Q: A tyrosine lies among the helices of the target, a YlbF family regulator from Eubacteriales, where a 73-residue minibinder is modelled against it.

The target, possibly a single domain: MNNLFEQARELANALLETKEGKKYQEAKYIFEGDNESIEMLQEYAKKTQDFQMRMQRGEAGPEFENAREELNKFVMQMKENTIITELFKAEGEFNQMVSSVMDIFNATLMGESEQQGGGCCGGGCGGCSGCH

The starting binder: SISLGLIVLLFVREADDPETVEFAYEAARYILRRLARRAKNPRERRRYRRQLEQLEQLYYAIIKEFRRRRRRR

In silico complex, binder last:
């Protein structure tokens, strides 16, 4: 009776308790406690916003190329930050595992409901990101 | 108008390095997701979510282009 919502909650907790879930939660914890890493991502956001404004103005020439080069150098700096790279790696692995679990869930629905058609993402779209 | 994600992907295309493009995409995605969670009103939140959708579509378009260029070589 309590079952569908409680089962969903239990599944989410089980996903968080996996090796991938624990690794992602740890990586987030480490990142959120490291001011240098947080500031690095904030600076990245500022540099990309500045570059966007320059493009919108139709800028070209040395100042525009310098801004592009500075942004690229900053991305290379971020790639050397292991707190940030481990965060992205852990998030990707967790999301991949969650996606695999959701594939099993959807396949089960399709097997029980295949005559109805249209599953979770009917004939229009699957996954919701990048979908045609 | 030009989104944060588009700017990121335009500059990294000249690096001709899919790993760098992926990293820049992940960084932009993380920032936009954080901004959406911390948005002060629903209008601002929707703006960030639309930017996330644009970023993802552009990222996959860029990666597809890298694969096409690699096949020509």

What is the evidence?

A: Every structure and outcome here is computed, and none is measured. Each step mutates the template, meaning the best binder so far.

Q: Binder Tyr30 rests against the target's Phe31, Leu41, Leu87 and Phe88, Ala28 grazes that tyrosine, Tyr44, and Leu10 has no steady contact. Would L10M+A28Y+Y30D be a predicted gain or loss?

A: A large loss, with no reliable pose. Placing a charge in a hydrophobic patch may be responsible, though the mutations aren't separated.

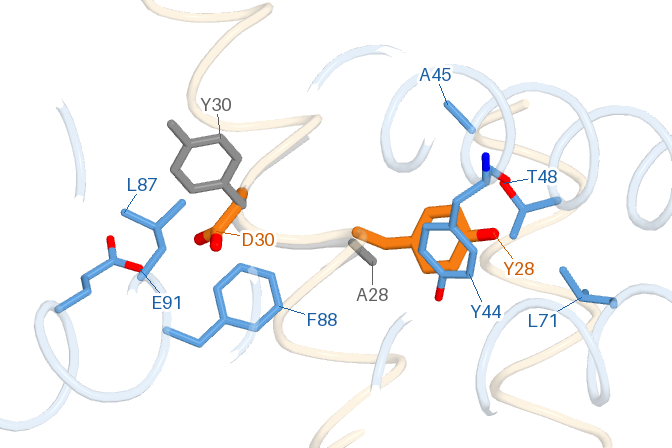
Y30D and A28Y on the earlier pose near target Tyr44, Leu87 and Phe88, with old side chains gray, new ones orange and target residues blue. Here and below, any dashes link polar atoms that lie close in one sampled model; the text goes by what most predictions agree on, which may be fewer bonds.

Q: Binder Arg38 makes no lasting target contact. How does R38N alter the modelled interaction?

A: It is essentially unaltered. Asparagine makes none either, which probably explains it.

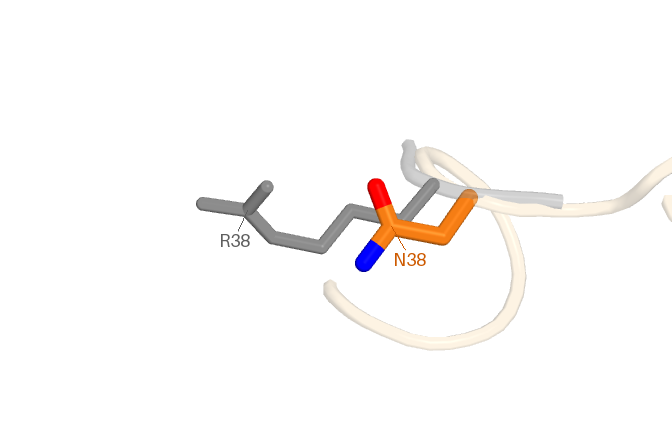
R38N, with no target residue close enough to draw.

Q: Binder Val8 lies against the target's Tyr44 and Thr48, and Glu26 against its Phe88. Does V8M+E26V hurt predicted binding?

A: No, it is about the same. The pose shifts and Met8 finds no steady partner, while Val26 keeps the Phe88 contact.

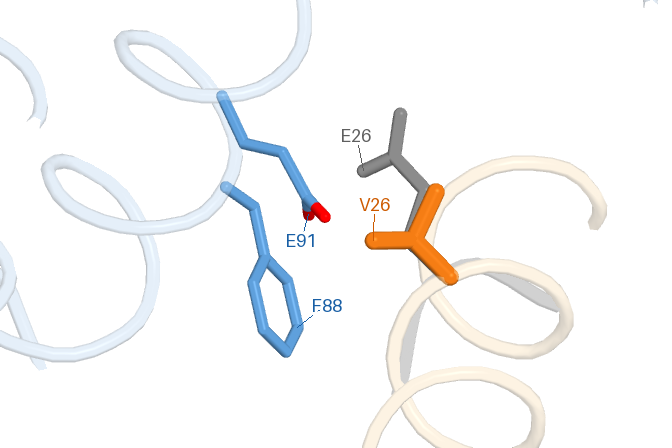
E26V beside target Phe88 and Glu91.

Q: Binder Glu14 forms a salt bridge with the target's Arg68. Tell me what E14D does to predicted affinity.

A: It leaves it roughly unchanged. The pose moves and the shorter aspartate loses the bridge, which therefore seems dispensable.

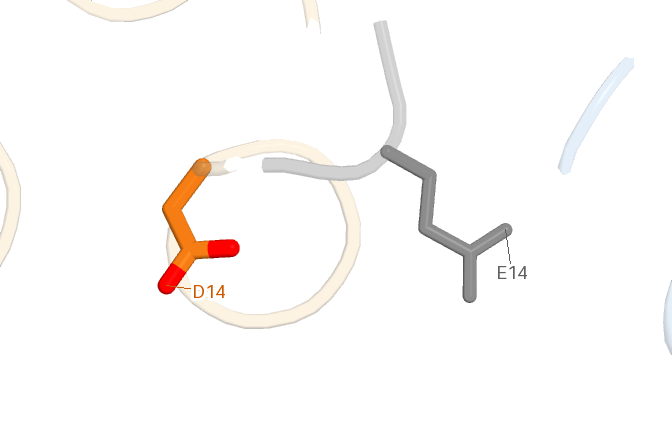
E14D, with the old binder laid onto the new pose and no target residue near enough to draw.

Q: Binder Phe23 touches the target's Met78, Lys79, Ile84, Thr85 and Phe88, and Glu26 also meets Phe88. Is F23V+E26G an expected gain or loss?

A: A gain, and this becomes the template. Val23 sits against the target's Val75, Met78 and Lys79, Gly26 only brushes Phe88, and binder Ala27 reaches Met78. Less bulk may let helix 2 seat better, but neither mutation can be credited alone.

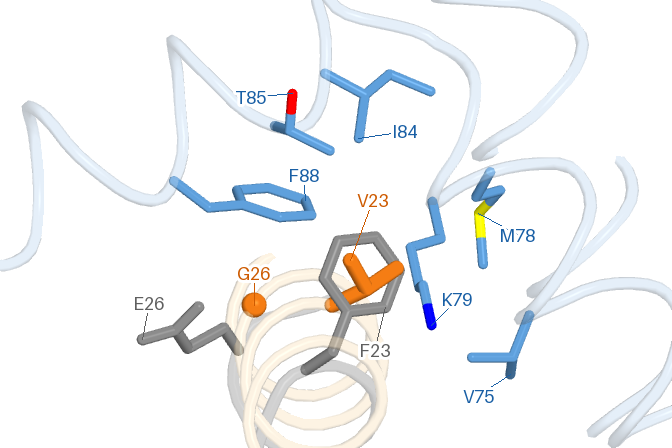
F23V and E26G near target Val75, Met78, Lys79 and Phe88.

Q: Binder Phe11 nestles against the target's Phe51, Arg68 and Leu71. How does F11G alter the computed interaction?

A: Hardly at all, so Phe11 stays. Glycine merely skims the target's Arg68 and Asn72, and the contacts don't explain why losing the ring costs so little.

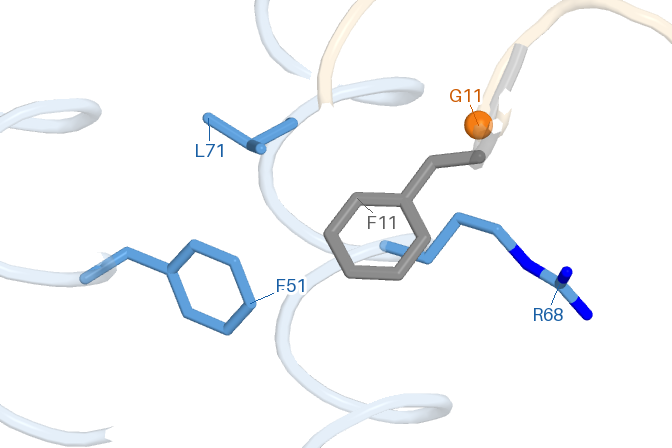
F11G near target Phe51, Arg68 and Leu71.

Q: Binder Ala27 presses against the target's Tyr44, Met78 and Phe88. Does A27G hurt predicted binding?

A: No, it helps, and it is kept. Gly27 only grazes Tyr44 and Phe88, while binder Ala24 regains a backbone hydrogen bond to Tyr44 that was lost with F23V+E26G. Removing the methyl probably lets the helix settle closer.

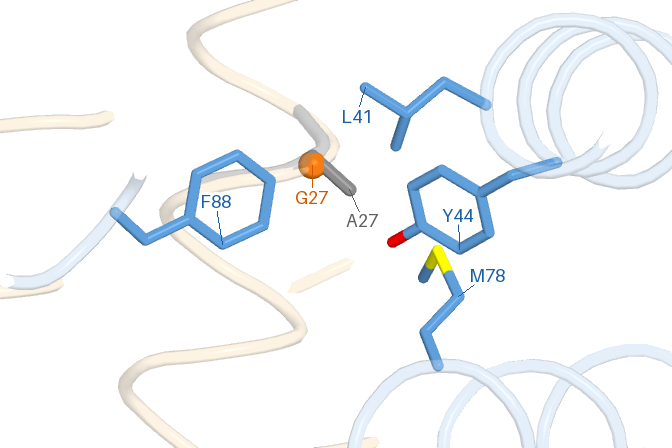
A27G among target Leu41, Tyr44, Met78 and Phe88.

Q: Neither binder Ser1 nor Glu56 holds a target contact. What does S1A+E56K do to predicted affinity?

A: It stays about level. Ala1 just reaches the target's Gln56 and Lys56 has no steady partner, suggesting both are peripheral.

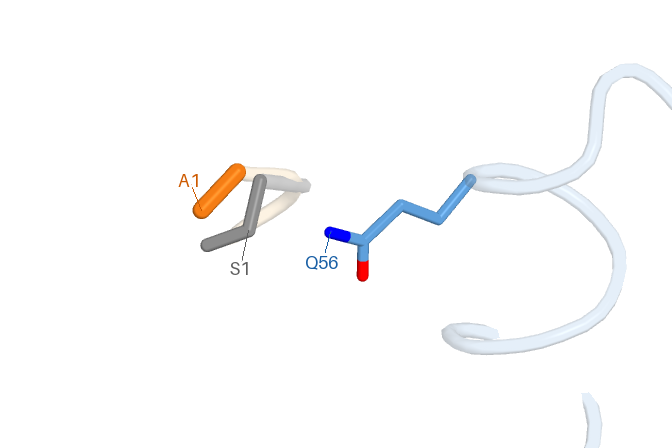
S1A beside target Gln56.

Q: Binder Ile2 makes a backbone hydrogen bond to the target's Gln52, Ser3 brushes that residue, and Gly26 brushes its Phe88. Would I2Y+S3T+G26V be a predicted gain or loss?

A: A large loss. The Gln52 contacts persist and Val26 now leans on Phe88. It might crowd the reseated helix, but valine was tolerated there earlier, so the cause is uncertain.

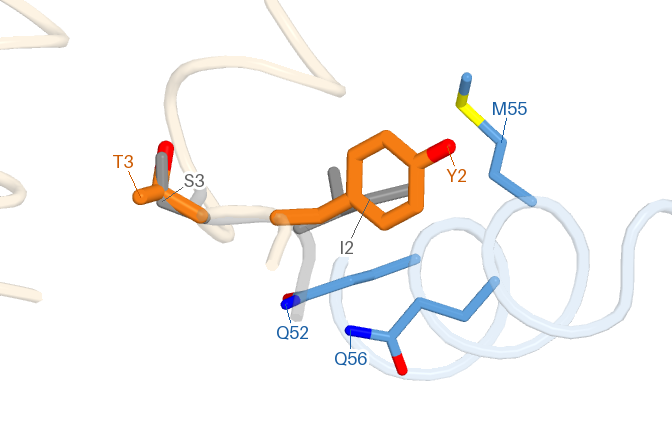
I2Y and S3T near target Gln52, Met55 and Gln56.

Q: Binder Arg33 forms a salt bridge with the target's Glu91. How does R33K alter the modelled interaction?

A: It is enhanced, and Lys33 joins the template. The bridge survives, and in later models the lysine also hydrogen-bonds to the target's Tyr24. Its compact charged tip may fit better there.

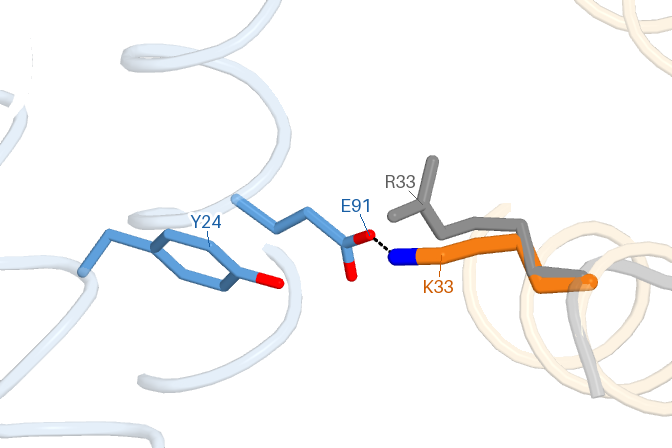
R33K with target Tyr24 and Glu91.

Q: Binder Val8 by now has no steady target contact. Does V8L hurt predicted binding?

A: No, it helps, and it carries forward. Leu8 has none either, though binder Tyr60 gains contact with the target's Gln96. The effect may be indirect, through helix stability or packing within the binder.

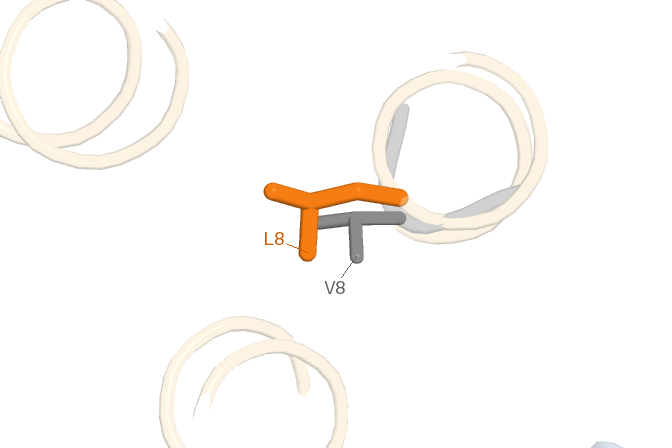
V8L, with no target residue within drawing range.

Q: Binder Ala24 has that backbone hydrogen bond to the target's Tyr44. Tell me what A24V does to expected affinity.

A: Very little, so alanine remains. Valine trades the bond for contact with the target's Val75, perhaps an even exchange.

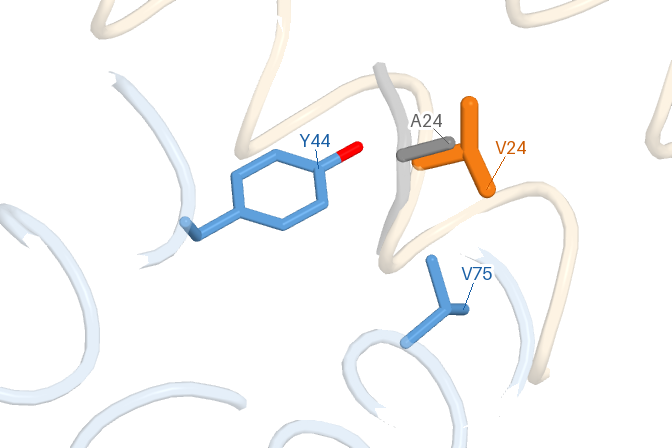
A24V near target Tyr44 and Val75.

Q: Binder Arg34 only skims the target's Gln42. Is R34S a predicted gain or loss?

A: Neither one. Serine drops a contact that was probably worth little, and binder Ser3 settles against the target's Gln52.

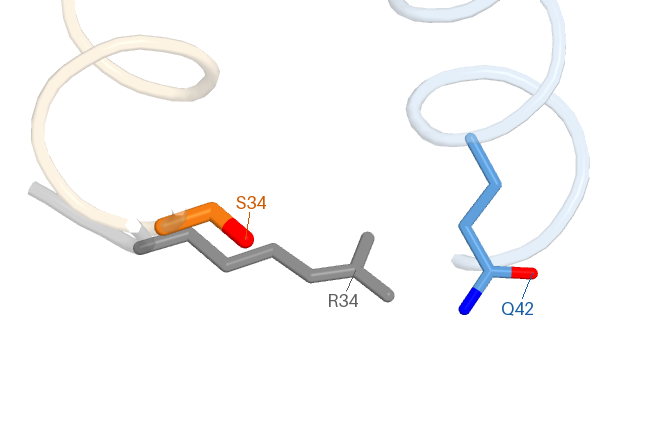
R34S near target Gln42.

Q: Binder Leu10 rests on the target's Phe51 and Met55, Gly27 grazes its Leu41, Tyr44 and Phe88, and Lys33 bonds to its Tyr24 and Glu91. How does L10A+G27V+K33R alter the computed interaction?

A: It is greatly diminished. Ala10 loses its contacts, Arg33 keeps only Glu91, and Val27 pushes against those three neighbours plus Met78. Binder Arg29 also loses its hydrogen bond to the target's Phe88 backbone. Crowding at position 27 would fit glycine outperforming alanine, but all three mutations may contribute.

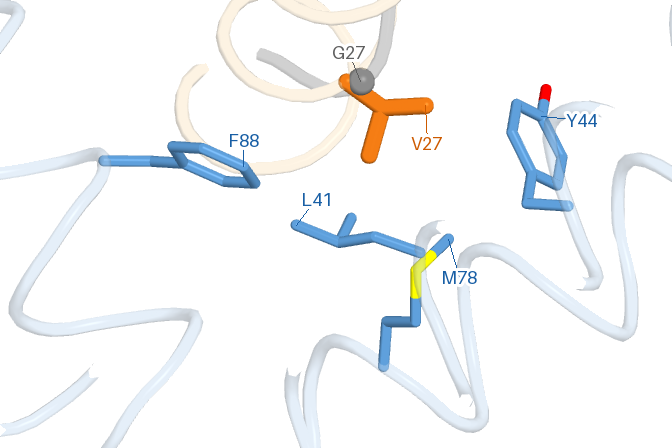
G27V among target Leu41, Tyr44, Met78 and Phe88.

Q: Binder Ser1 lightly touches the target's Gln56, Glu19 its Lys79, and Glu56 its Asn95 and Gln96. Does S1L+E19Y+E56Q hurt predicted binding?

A: Yes, it hurts. Tyr19 lies against the target's Lys79 and Thr85, while the other two contacts remain faint. Losing a negative charge near Lys79 is one possible cause.

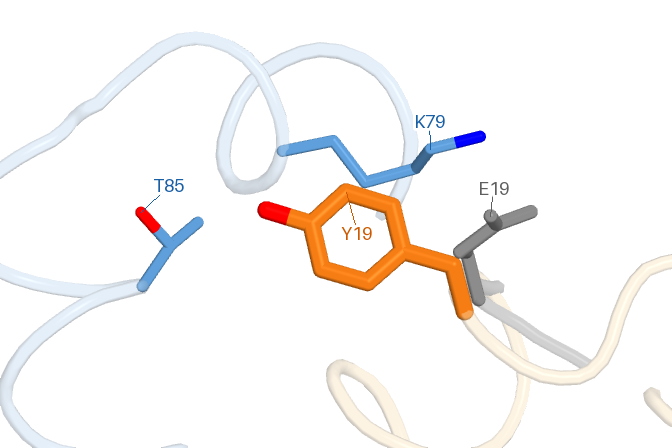
E19Y beside target Lys79 and Thr85.

Q: Binder Thr20 touches the target's Met76 and hydrogen-bonds to its Lys79, Ala28 grazes its Tyr44, and Gly5 has no steady partner. What does G5K+T20V+A28Q do to predicted affinity?

A: It raises it, giving a new template. Val20 rests on Met76 and Lys79, binder Glu19 replaces Asp17 in a salt bridge to Lys79, and binder Ser3 hydrogen-bonds to the target's Gln52. Lys5 and Gln28 add no contacts. Valine may suit the methionine and lysine may steady helix 1, but their shares are unknown.

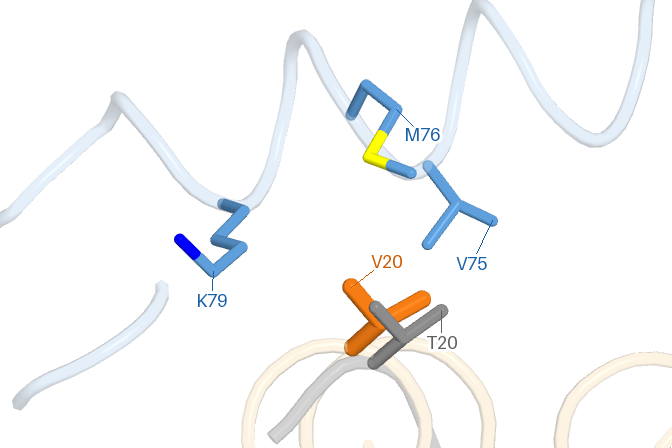
T20V near target Val75, Met76 and Lys79.

Q: Which design is best overall?

A: That one, carrying G5K+V8L+T20V+F23V+E26G+A27G+A28Q+R33K. It is predicted to bind far better than the start, with a confidently modelled interface.

Its sequence: SISLKLILLLFVREADDPEVVEVAYGGQRYILKRLARRAKNPRERRRYRRQLEQLEQLYYAIIKEFRRRRRRR

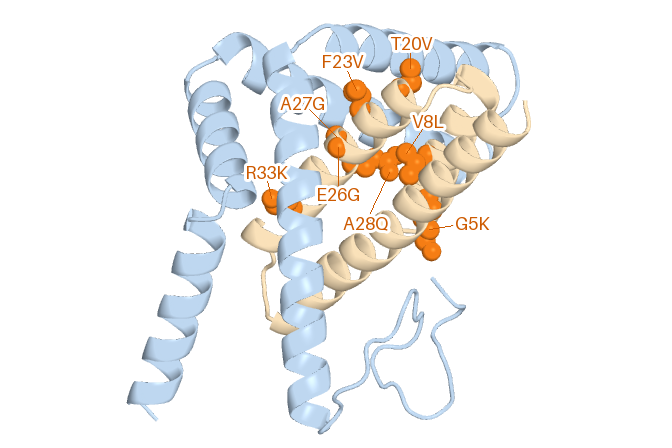
The final complex, with the target pale blue, the binder pale orange and side chains that differ from the start as orange spheres.

Q: What does this target want from a binder?

A: The predictions favor a close-fitting helix 2. That means glycine at binder position 27, facing the target's Tyr44 and Phe88, and, with less individual support, glycine at 26 and valines at 20 and 23 along the target's Val75 to Lys79. Binder Tyr30 and Ile31 cover the target's Leu41 and Tyr44. On helix 1, Ile7 and Leu10 supply hydrophobic contact with the target's Phe51, while Leu8 seems to help indirectly.

They also favor complementary charges: binder Lys33 and Arg29 at the target's Glu91, and Glu19 at its Lys79. Binder positions 11, 14, 34 and 38 appear tolerant. Bulk at 27, aspartate at 30, alanine at 10 and tyrosine at 19 look best avoided, although each was tried only alongside other mutations.